Designing a minibinder against a Bdellovibrionales thioesterase

The target is a thioesterase from Bdellovibrionales, with the sequence: MTEIFKNRIQIKFHQADPAGIMYFAQIFTLAHDSFELFIQKAGFTWTEWFQENKYLIPIRHAESDFQRPFLAGQFYEIEVTVAHFSTSSFQMQYTFKKNDVIHAVVKMIHTCLDKSSFQKINLPEDIKTRLSPFLKET

The starting binder has the sequence: SFSIFSKFPEGYYVQRVVVRDKDGKVLAELELDSPSFTVEIDKEYKPGIATLEVTVRSDDGYIQTVKMFFDLADNN

In silico complex, binder last:
């Protein structure tokens, strides 16, 4: 049973160049905005994840694969799923669509570290449990 | 380590990528003309808010450069 979190965004004027094409690097900001909404859907509060920090959860890898440019003023749907769990990490996937046509796929790998030692730790059970409903089946 | 990959749509080519730490020190710099780039940072870096600056050109001659911020964790 895989849940898909969806959210809809509009490309803002300031996010695009004079020709109306979104600055491509903005895709990572849009993906992270969706992540912040997603973790709340998954059962964390924003404060719990970003300020109270039982762990450090840095991003170790980010990638984007664009099939089409994004245009200022246009609306896109972002589907958020968990692509993979590993020993100390989880991979998020953000699929950007317009009218059911994929415009881009963003992937981010988050690695869990001990707050004091900064060493990798096993993926905490609270993260694994709350994110598992969104794990993409293969 | 930390890595970033992007692949751009047909007709768009990345020309420059720069990653800087919170103090502005260059952690990685690429000059290229390619539909994709990969940056890997294996060296020690300061944790904190870093920047990614990407320059992309289109076939019709438009060039865009954007800087975005992201949070780097400690090396481990």

All structures and binding effects here are computed rather than measured, and they may be mistaken.

1. This candidate changes binder phenylalanine 5 to histidine and serine 6 to asparagine, both in the first strand. Phe5 pairs its backbone with target Ala62 and Ser64 and rests against Glu63, while Ser6 hydrogen-bonds to target Ser64. Adding these mutations should make binding much weaker, so the starting design remains the baseline. The candidate cannot be placed reliably on the target, and the effects of the two mutations cannot be separated here.

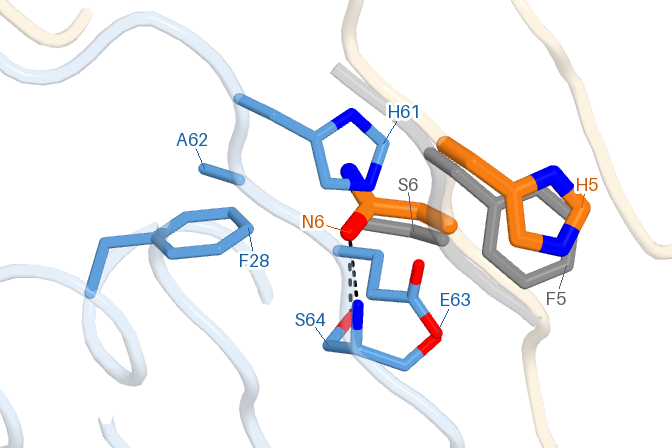
Phenylalanine 5 to histidine and serine 6 to asparagine, with old side chains gray, new ones orange, and target residues, including Phe28, Glu63 and Ser64, blue. Here and below, any dashes link polar atoms that lie close in one sampled model; a bond that most other predictions lack is treated as absent in the text.

2. Binder phenylalanine 5 to arginine replaces the ring lying against target Glu63. The binder is predicted to bind better, and this candidate becomes the baseline. Arg5 keeps the backbone pairing and adds a salt bridge to Glu63, while binder Tyr62 loses contact with target Ala19. Pairing opposite charges plausibly helps, at least in this version of the binder.

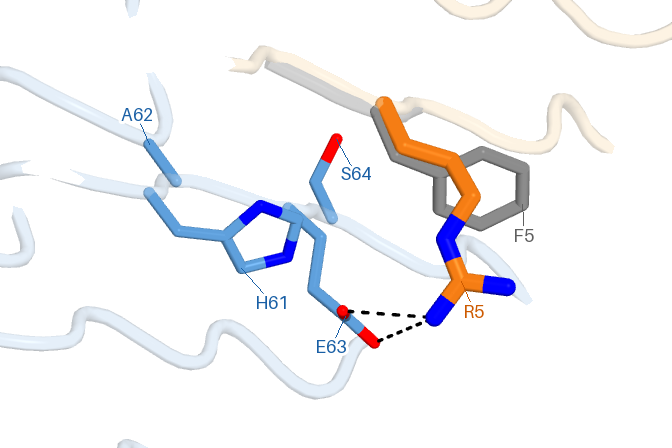
Phenylalanine 5 to arginine, beside target His61 through Ser64.

3. Binder valine 66 to aspartate comes with aspartate 74 to proline. Val66, in the sixth strand, touches target Tyr23 and Ala25, and Asp74, in a loop, only grazes target Arg60 and Phe118. The pair greatly boosts predicted affinity, and both mutations enter the baseline. Asp66 stays against target Tyr23 and hydrogen-bonds to Gln26, Pro74 settles against target Phe118, and binder Tyr62 regains target Ala19. The new hydrogen bond, a stiffer and better seated loop, or both could be responsible.

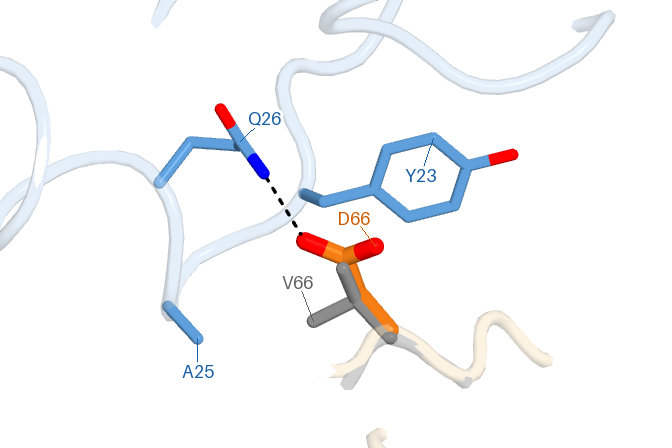
Valine 66 to aspartate, beside target Tyr23, Ala25 and Gln26.

4. Binder proline 9 to threonine comes with aspartate 66 to tryptophan. Pro9, in the loop after the first strand, nestles among target Phe24, Phe66, Arg68 and Pro69, while Asp66 meets target Tyr23 and Gln26. These mutations should weaken binding greatly, and neither is kept. Thr9 trades the proline's packing for hydrogen bonds to the backbone of target Phe66 and Gln67, and binder Tyr12 loses target Pro69. Trp66 covers target Tyr23 through Ala25 but gives up the Gln26 bond. Losses at either position could outweigh the new contacts.

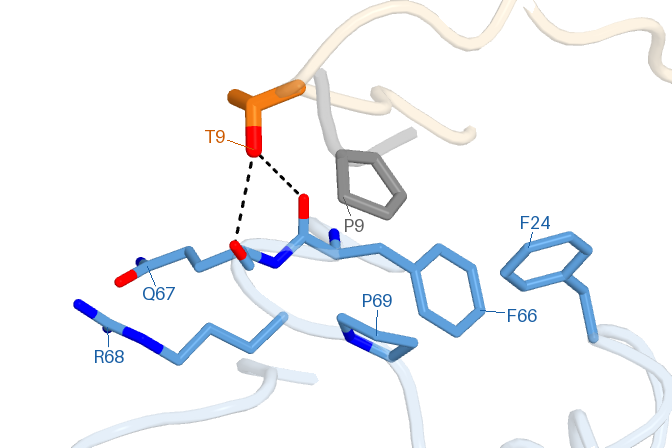
Proline 9 to threonine, beside target Phe24 and Phe66 through Pro69.

5. Binder lysine 7 to arginine alters a first-strand residue that pairs with the backbone of target Ser64 and Phe66 and lies against Asp65. The binder is expected to bind about as well as before, so Lys7 stays. Arg7 makes the same contacts, suggesting that either long, positive side chain suits this spot.

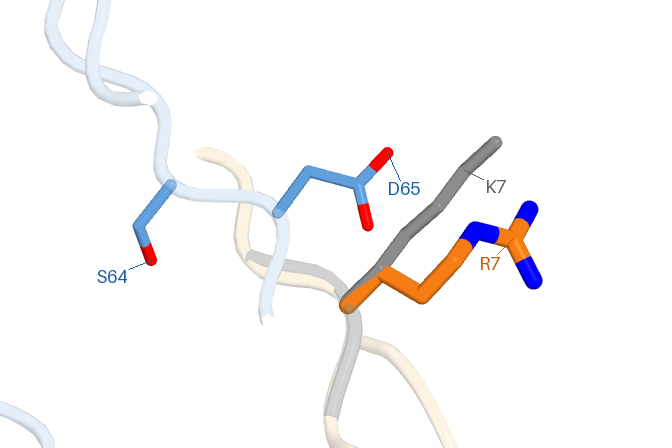
Lysine 7 to arginine, beside target Ser64 and Asp65.

6. Binder serine 6 to asparagine, now alone, replaces the small residue that hydrogen-bonds to target Ser64. The mutation severely compromises predicted affinity and is dropped. Asn6 still bonds to Ser64 and also reaches target Phe28, so the contacts alone do not explain the loss. The larger amide may crowd the paired strands, which could also account for the first candidate's result.

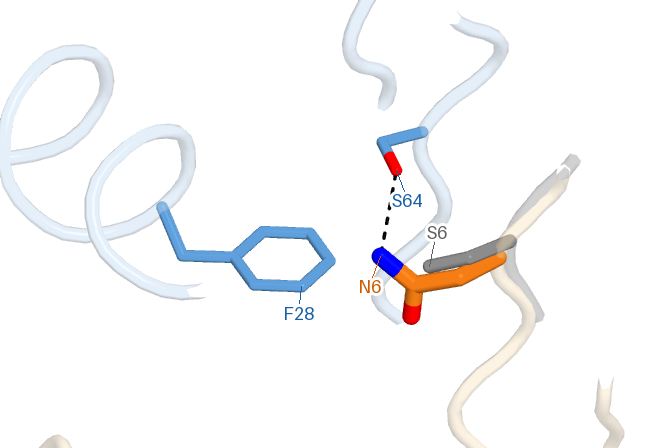
Serine 6 to asparagine, beside target Phe28 and Ser64.

7. Binder arginine 5 to phenylalanine restores the starting residue in place of the one salt-bridged to target Glu63. This should leave binding about the same, and the baseline keeps Arg5. Phe5 loses the salt bridge but retains the backbone pairing and still leans on Glu63. Arginine's earlier advantage therefore seems to depend on context, fading once binder positions 66 and 74 have changed.

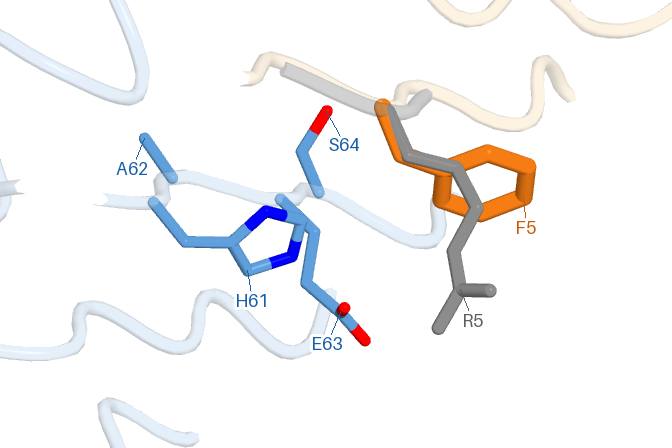
Arginine 5 to phenylalanine, beside target His61 through Ser64.

8. Binder alanine 73 to arginine alters a loop residue seated against target Pro58. The binder is predicted to bind worse, so Ala73 stays. Arg73 makes only glancing contact with target Pro58 and Arg60. A methyl group probably fits where a long side chain cannot, and the positive charge of Arg60 may add repulsion.

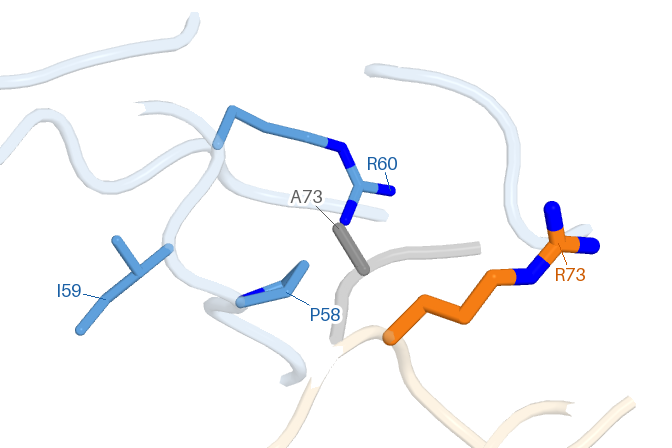
Alanine 73 to arginine, beside target Pro58, Ile59 and Arg60.

9. Binder glutamine 64 to glutamate changes a sixth-strand residue that lies against target Asp17, Tyr23 and Phe24, hydrogen-bonding to Asp17 and the Phe24 backbone. The mutation lowers computed affinity and is not kept. Glu64 loses those bonds and puts a negative charge near Asp17. Although similar in shape, glutamate lacks glutamine's hydrogen-bond donor, which, together with the repulsion, likely explains the loss.

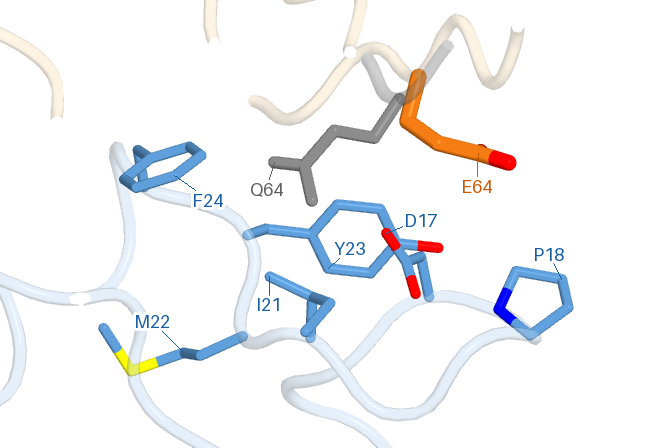
Glutamine 64 to glutamate, with target residues including Asp17, Tyr23 and Phe24.

10. Binder tyrosine 62 to tryptophan enlarges a sixth-strand ring that touches target Asp17 and Ala19 and hydrogen-bonds to the Ala19 backbone. The mutation should make little difference to binding, and Tyr62 stays. Trp62 rests on target Pro18 and Ala19 without that bond, while binder Asn76 gains bonds to target Arg60 and Phe118. The gains and losses may roughly cancel.

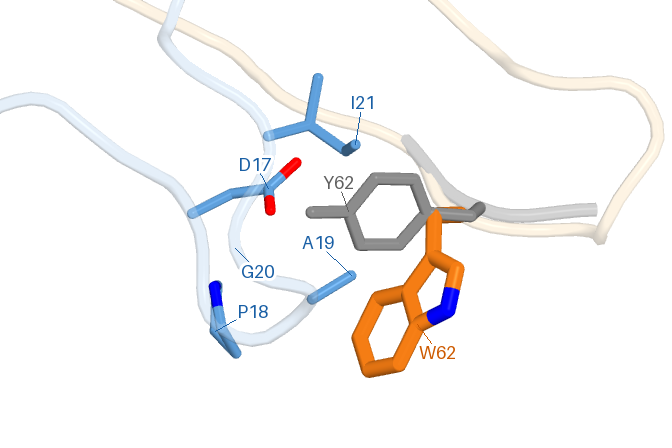
Tyrosine 62 to tryptophan, beside target Asp17 through Ile21.

11. Binder aspartate 71 to phenylalanine changes a sixth-strand residue with no lasting contact with the target. The binder is predicted to bind better, and Phe71 joins the baseline. The new ring makes no consistent target contact either, so the interface offers no explanation. An effect on the binder's own fold is possible, since phenylalanine generally suits strands better than aspartate does.

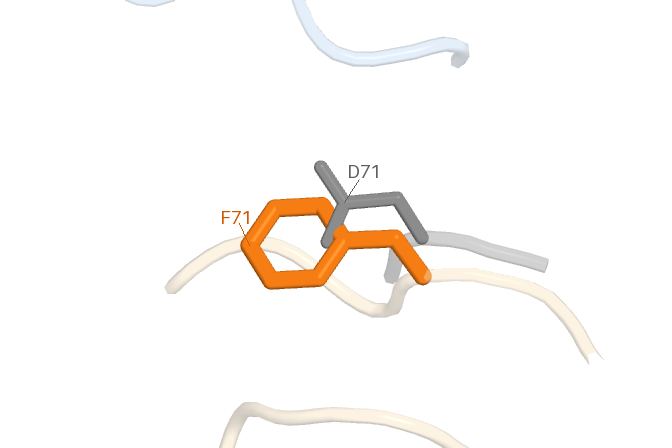
Aspartate 71 to phenylalanine, with no target residue near enough to draw.

12. Binder lysine 7 to arginine returns on the new baseline, where Lys7 still pairs with target Ser64 and Phe66 and touches Asp65. The mutation leaves predicted affinity essentially unchanged and is not kept. This time Arg7 forms a salt bridge with Asp65. Such a bridge may barely repay the cost of taking its charges away from water.

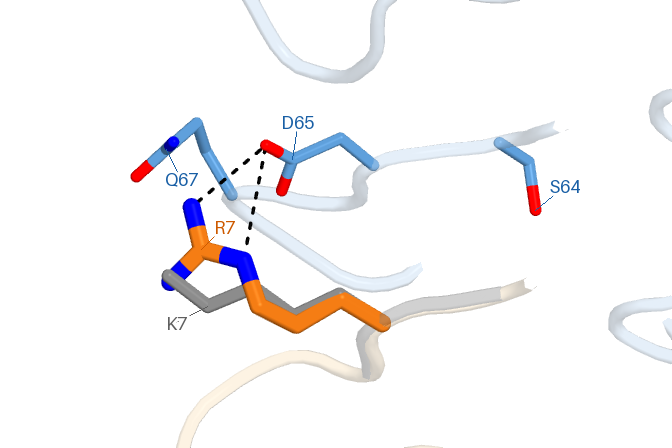
Lysine 7 to arginine, beside target Ser64, Asp65 and Gln67.

13. Binder phenylalanine 8 to glutamine comes with aspartate 66 to serine. Phe8, in a loop, touches target Phe24, while Asp66 contacts target Tyr23 and bonds to Gln26. Together they should leave binding much as it is, and the baseline stands. Gln8 still meets target Phe24, and Ser66 touches target Tyr23 and Ala25, bonding to the Ala25 backbone. Both positions may tolerate these polar substitutes, though opposing effects could be hidden in the pair.

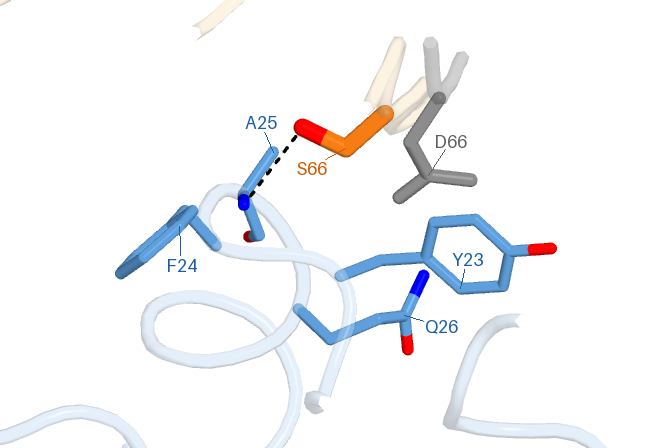
Aspartate 66 to serine, beside target Tyr23 through Gln26.

14. Binder tyrosine 62 to proline removes a side chain that now hydrogen-bonds to target Asp17 and touches both Asp17 and Ala19. The binder is expected to bind about equally well, so Tyr62 remains. Pro62 touches the same residues without the bond, suggesting that neither the hydroxyl nor an aromatic ring is essential here.

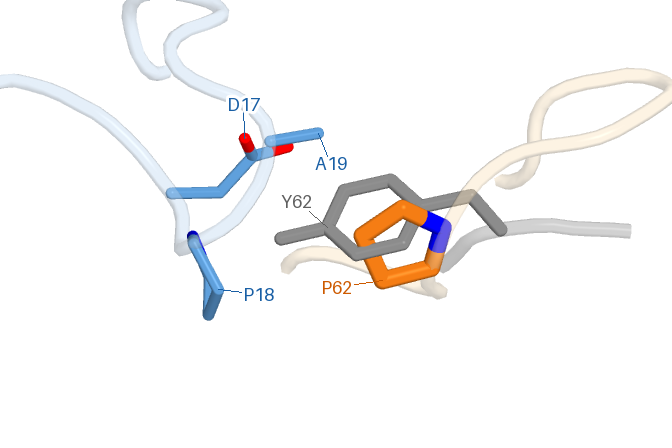
Tyrosine 62 to proline, beside target Asp17, Pro18 and Ala19.

15. Binder serine 1 to glutamine comes with glutamine 64 to leucine. Ser1 only brushes target Arg60, whereas Gln64 hydrogen-bonds to target Asp17 and the backbone of Ile21 and Phe24. The pair reduces modelled affinity and is dropped. Gln1 remains peripheral, and Leu64 touches target Asp17, Ile21 and Tyr23 without hydrogen bonds. Losing the amide at binder position 64 is the likelier cause, in line with the glutamate result, though it is not isolated here.

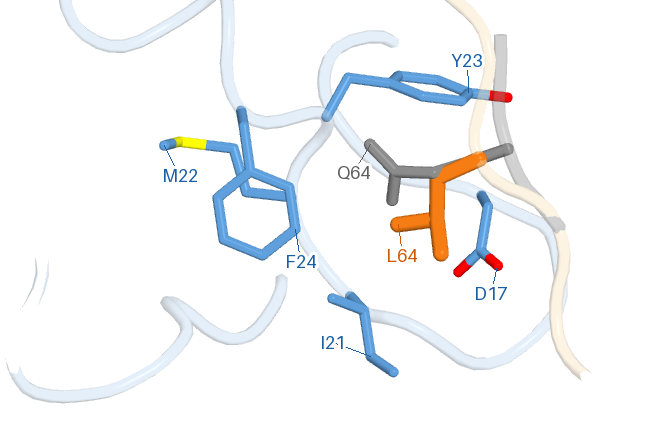
Glutamine 64 to leucine, beside target Asp17 and Ile21 through Phe24.

16. Binder phenylalanine 2 to tryptophan comes with glutamine 64 to proline. Phe2, in the first strand, lies against target Ile59 and Arg60, and Gln64 bonds to target Asp17, Ile21 and Phe24. Adding these mutations should weaken binding, and neither is kept. Trp2 loses target Ile59, while Pro64 retains only packing against target Asp17 and Tyr23. The missing amide may again matter, but proline can also distort a strand, and the bulkier Trp2 may contribute.

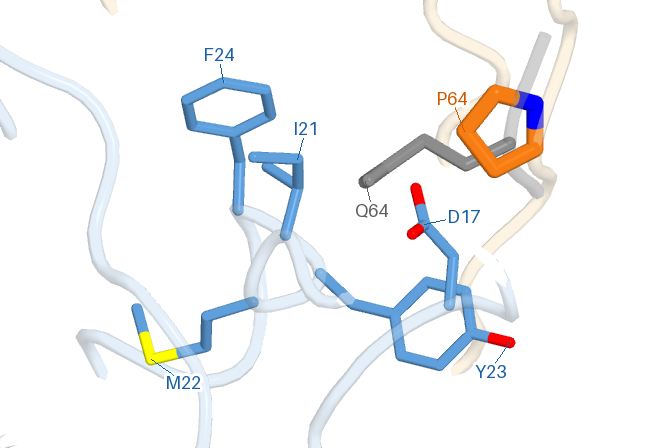
Glutamine 64 to proline, beside target Asp17 and Ile21 through Phe24.

17. Binder serine 1 to asparagine changes the terminal residue that skims target Arg60. The binder is predicted to bind much as before, and Ser1 stays. Asn1 hydrogen-bonds to Arg60 through its backbone, but a bond at a presumably mobile chain end may be worth little.

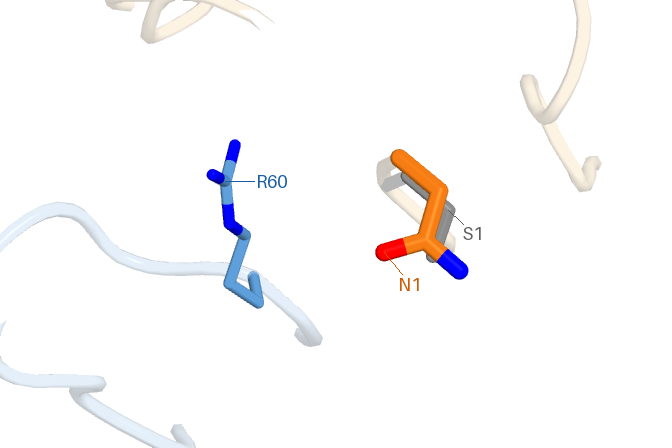
Serine 1 to asparagine, beside target Arg60.

The best design overall is candidate 11, which is predicted to bind far better than the start. It carries phenylalanine 5 to arginine, valine 66 to aspartate, aspartate 71 to phenylalanine and aspartate 74 to proline.

Its sequence is: SFSIRSKFPEGYYVQRVVVRDKDGKVLAELELDSPSFTVEIDKEYKPGIATLEVTVRSDDGYIQTDKMFFFLAPNN

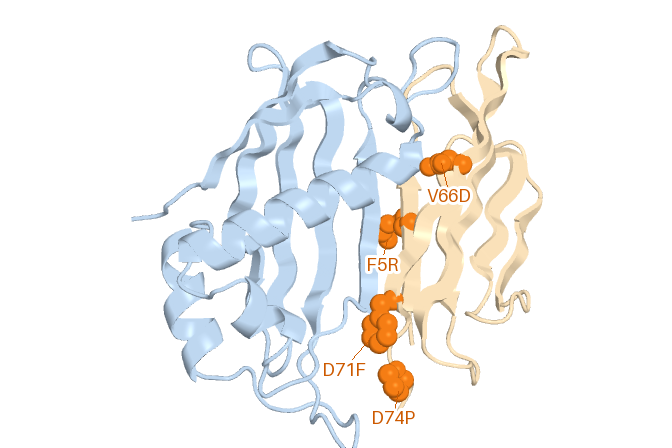
The final complex, with the target pale blue, the binder pale orange and the side chains that differ from the start as orange spheres.

The predictions favor a binder whose first strand pairs, through the backbone of positions 3, 5 and 7, with target Arg60 through Phe66. Side chains have some freedom here: arginine or phenylalanine at binder position 5, and lysine or arginine at 7. Position 6 favors the small serine over asparagine. Nonpolar contacts flank this pairing, with binder Phe2 on target Ile59, binder Ile4 and Met68 on target Phe28, and binder Pro9 and Tyr12 on target Phe24 and Pro69.

Further along the binder, the predictions favor glutamine at 64, whose neutral amide can bond to target Asp17 and the nearby backbone, and a compact alanine at 73 against target Pro58. They also favor a small polar residue at binder position 66 together with proline at 74, and phenylalanine over aspartate at 71, while positions 1 and 62 tolerate the substitutes tried. They argue against asparagine at 6, arginine at 73 and giving up the amide at 64, and against combining threonine at 9 with tryptophan at 66.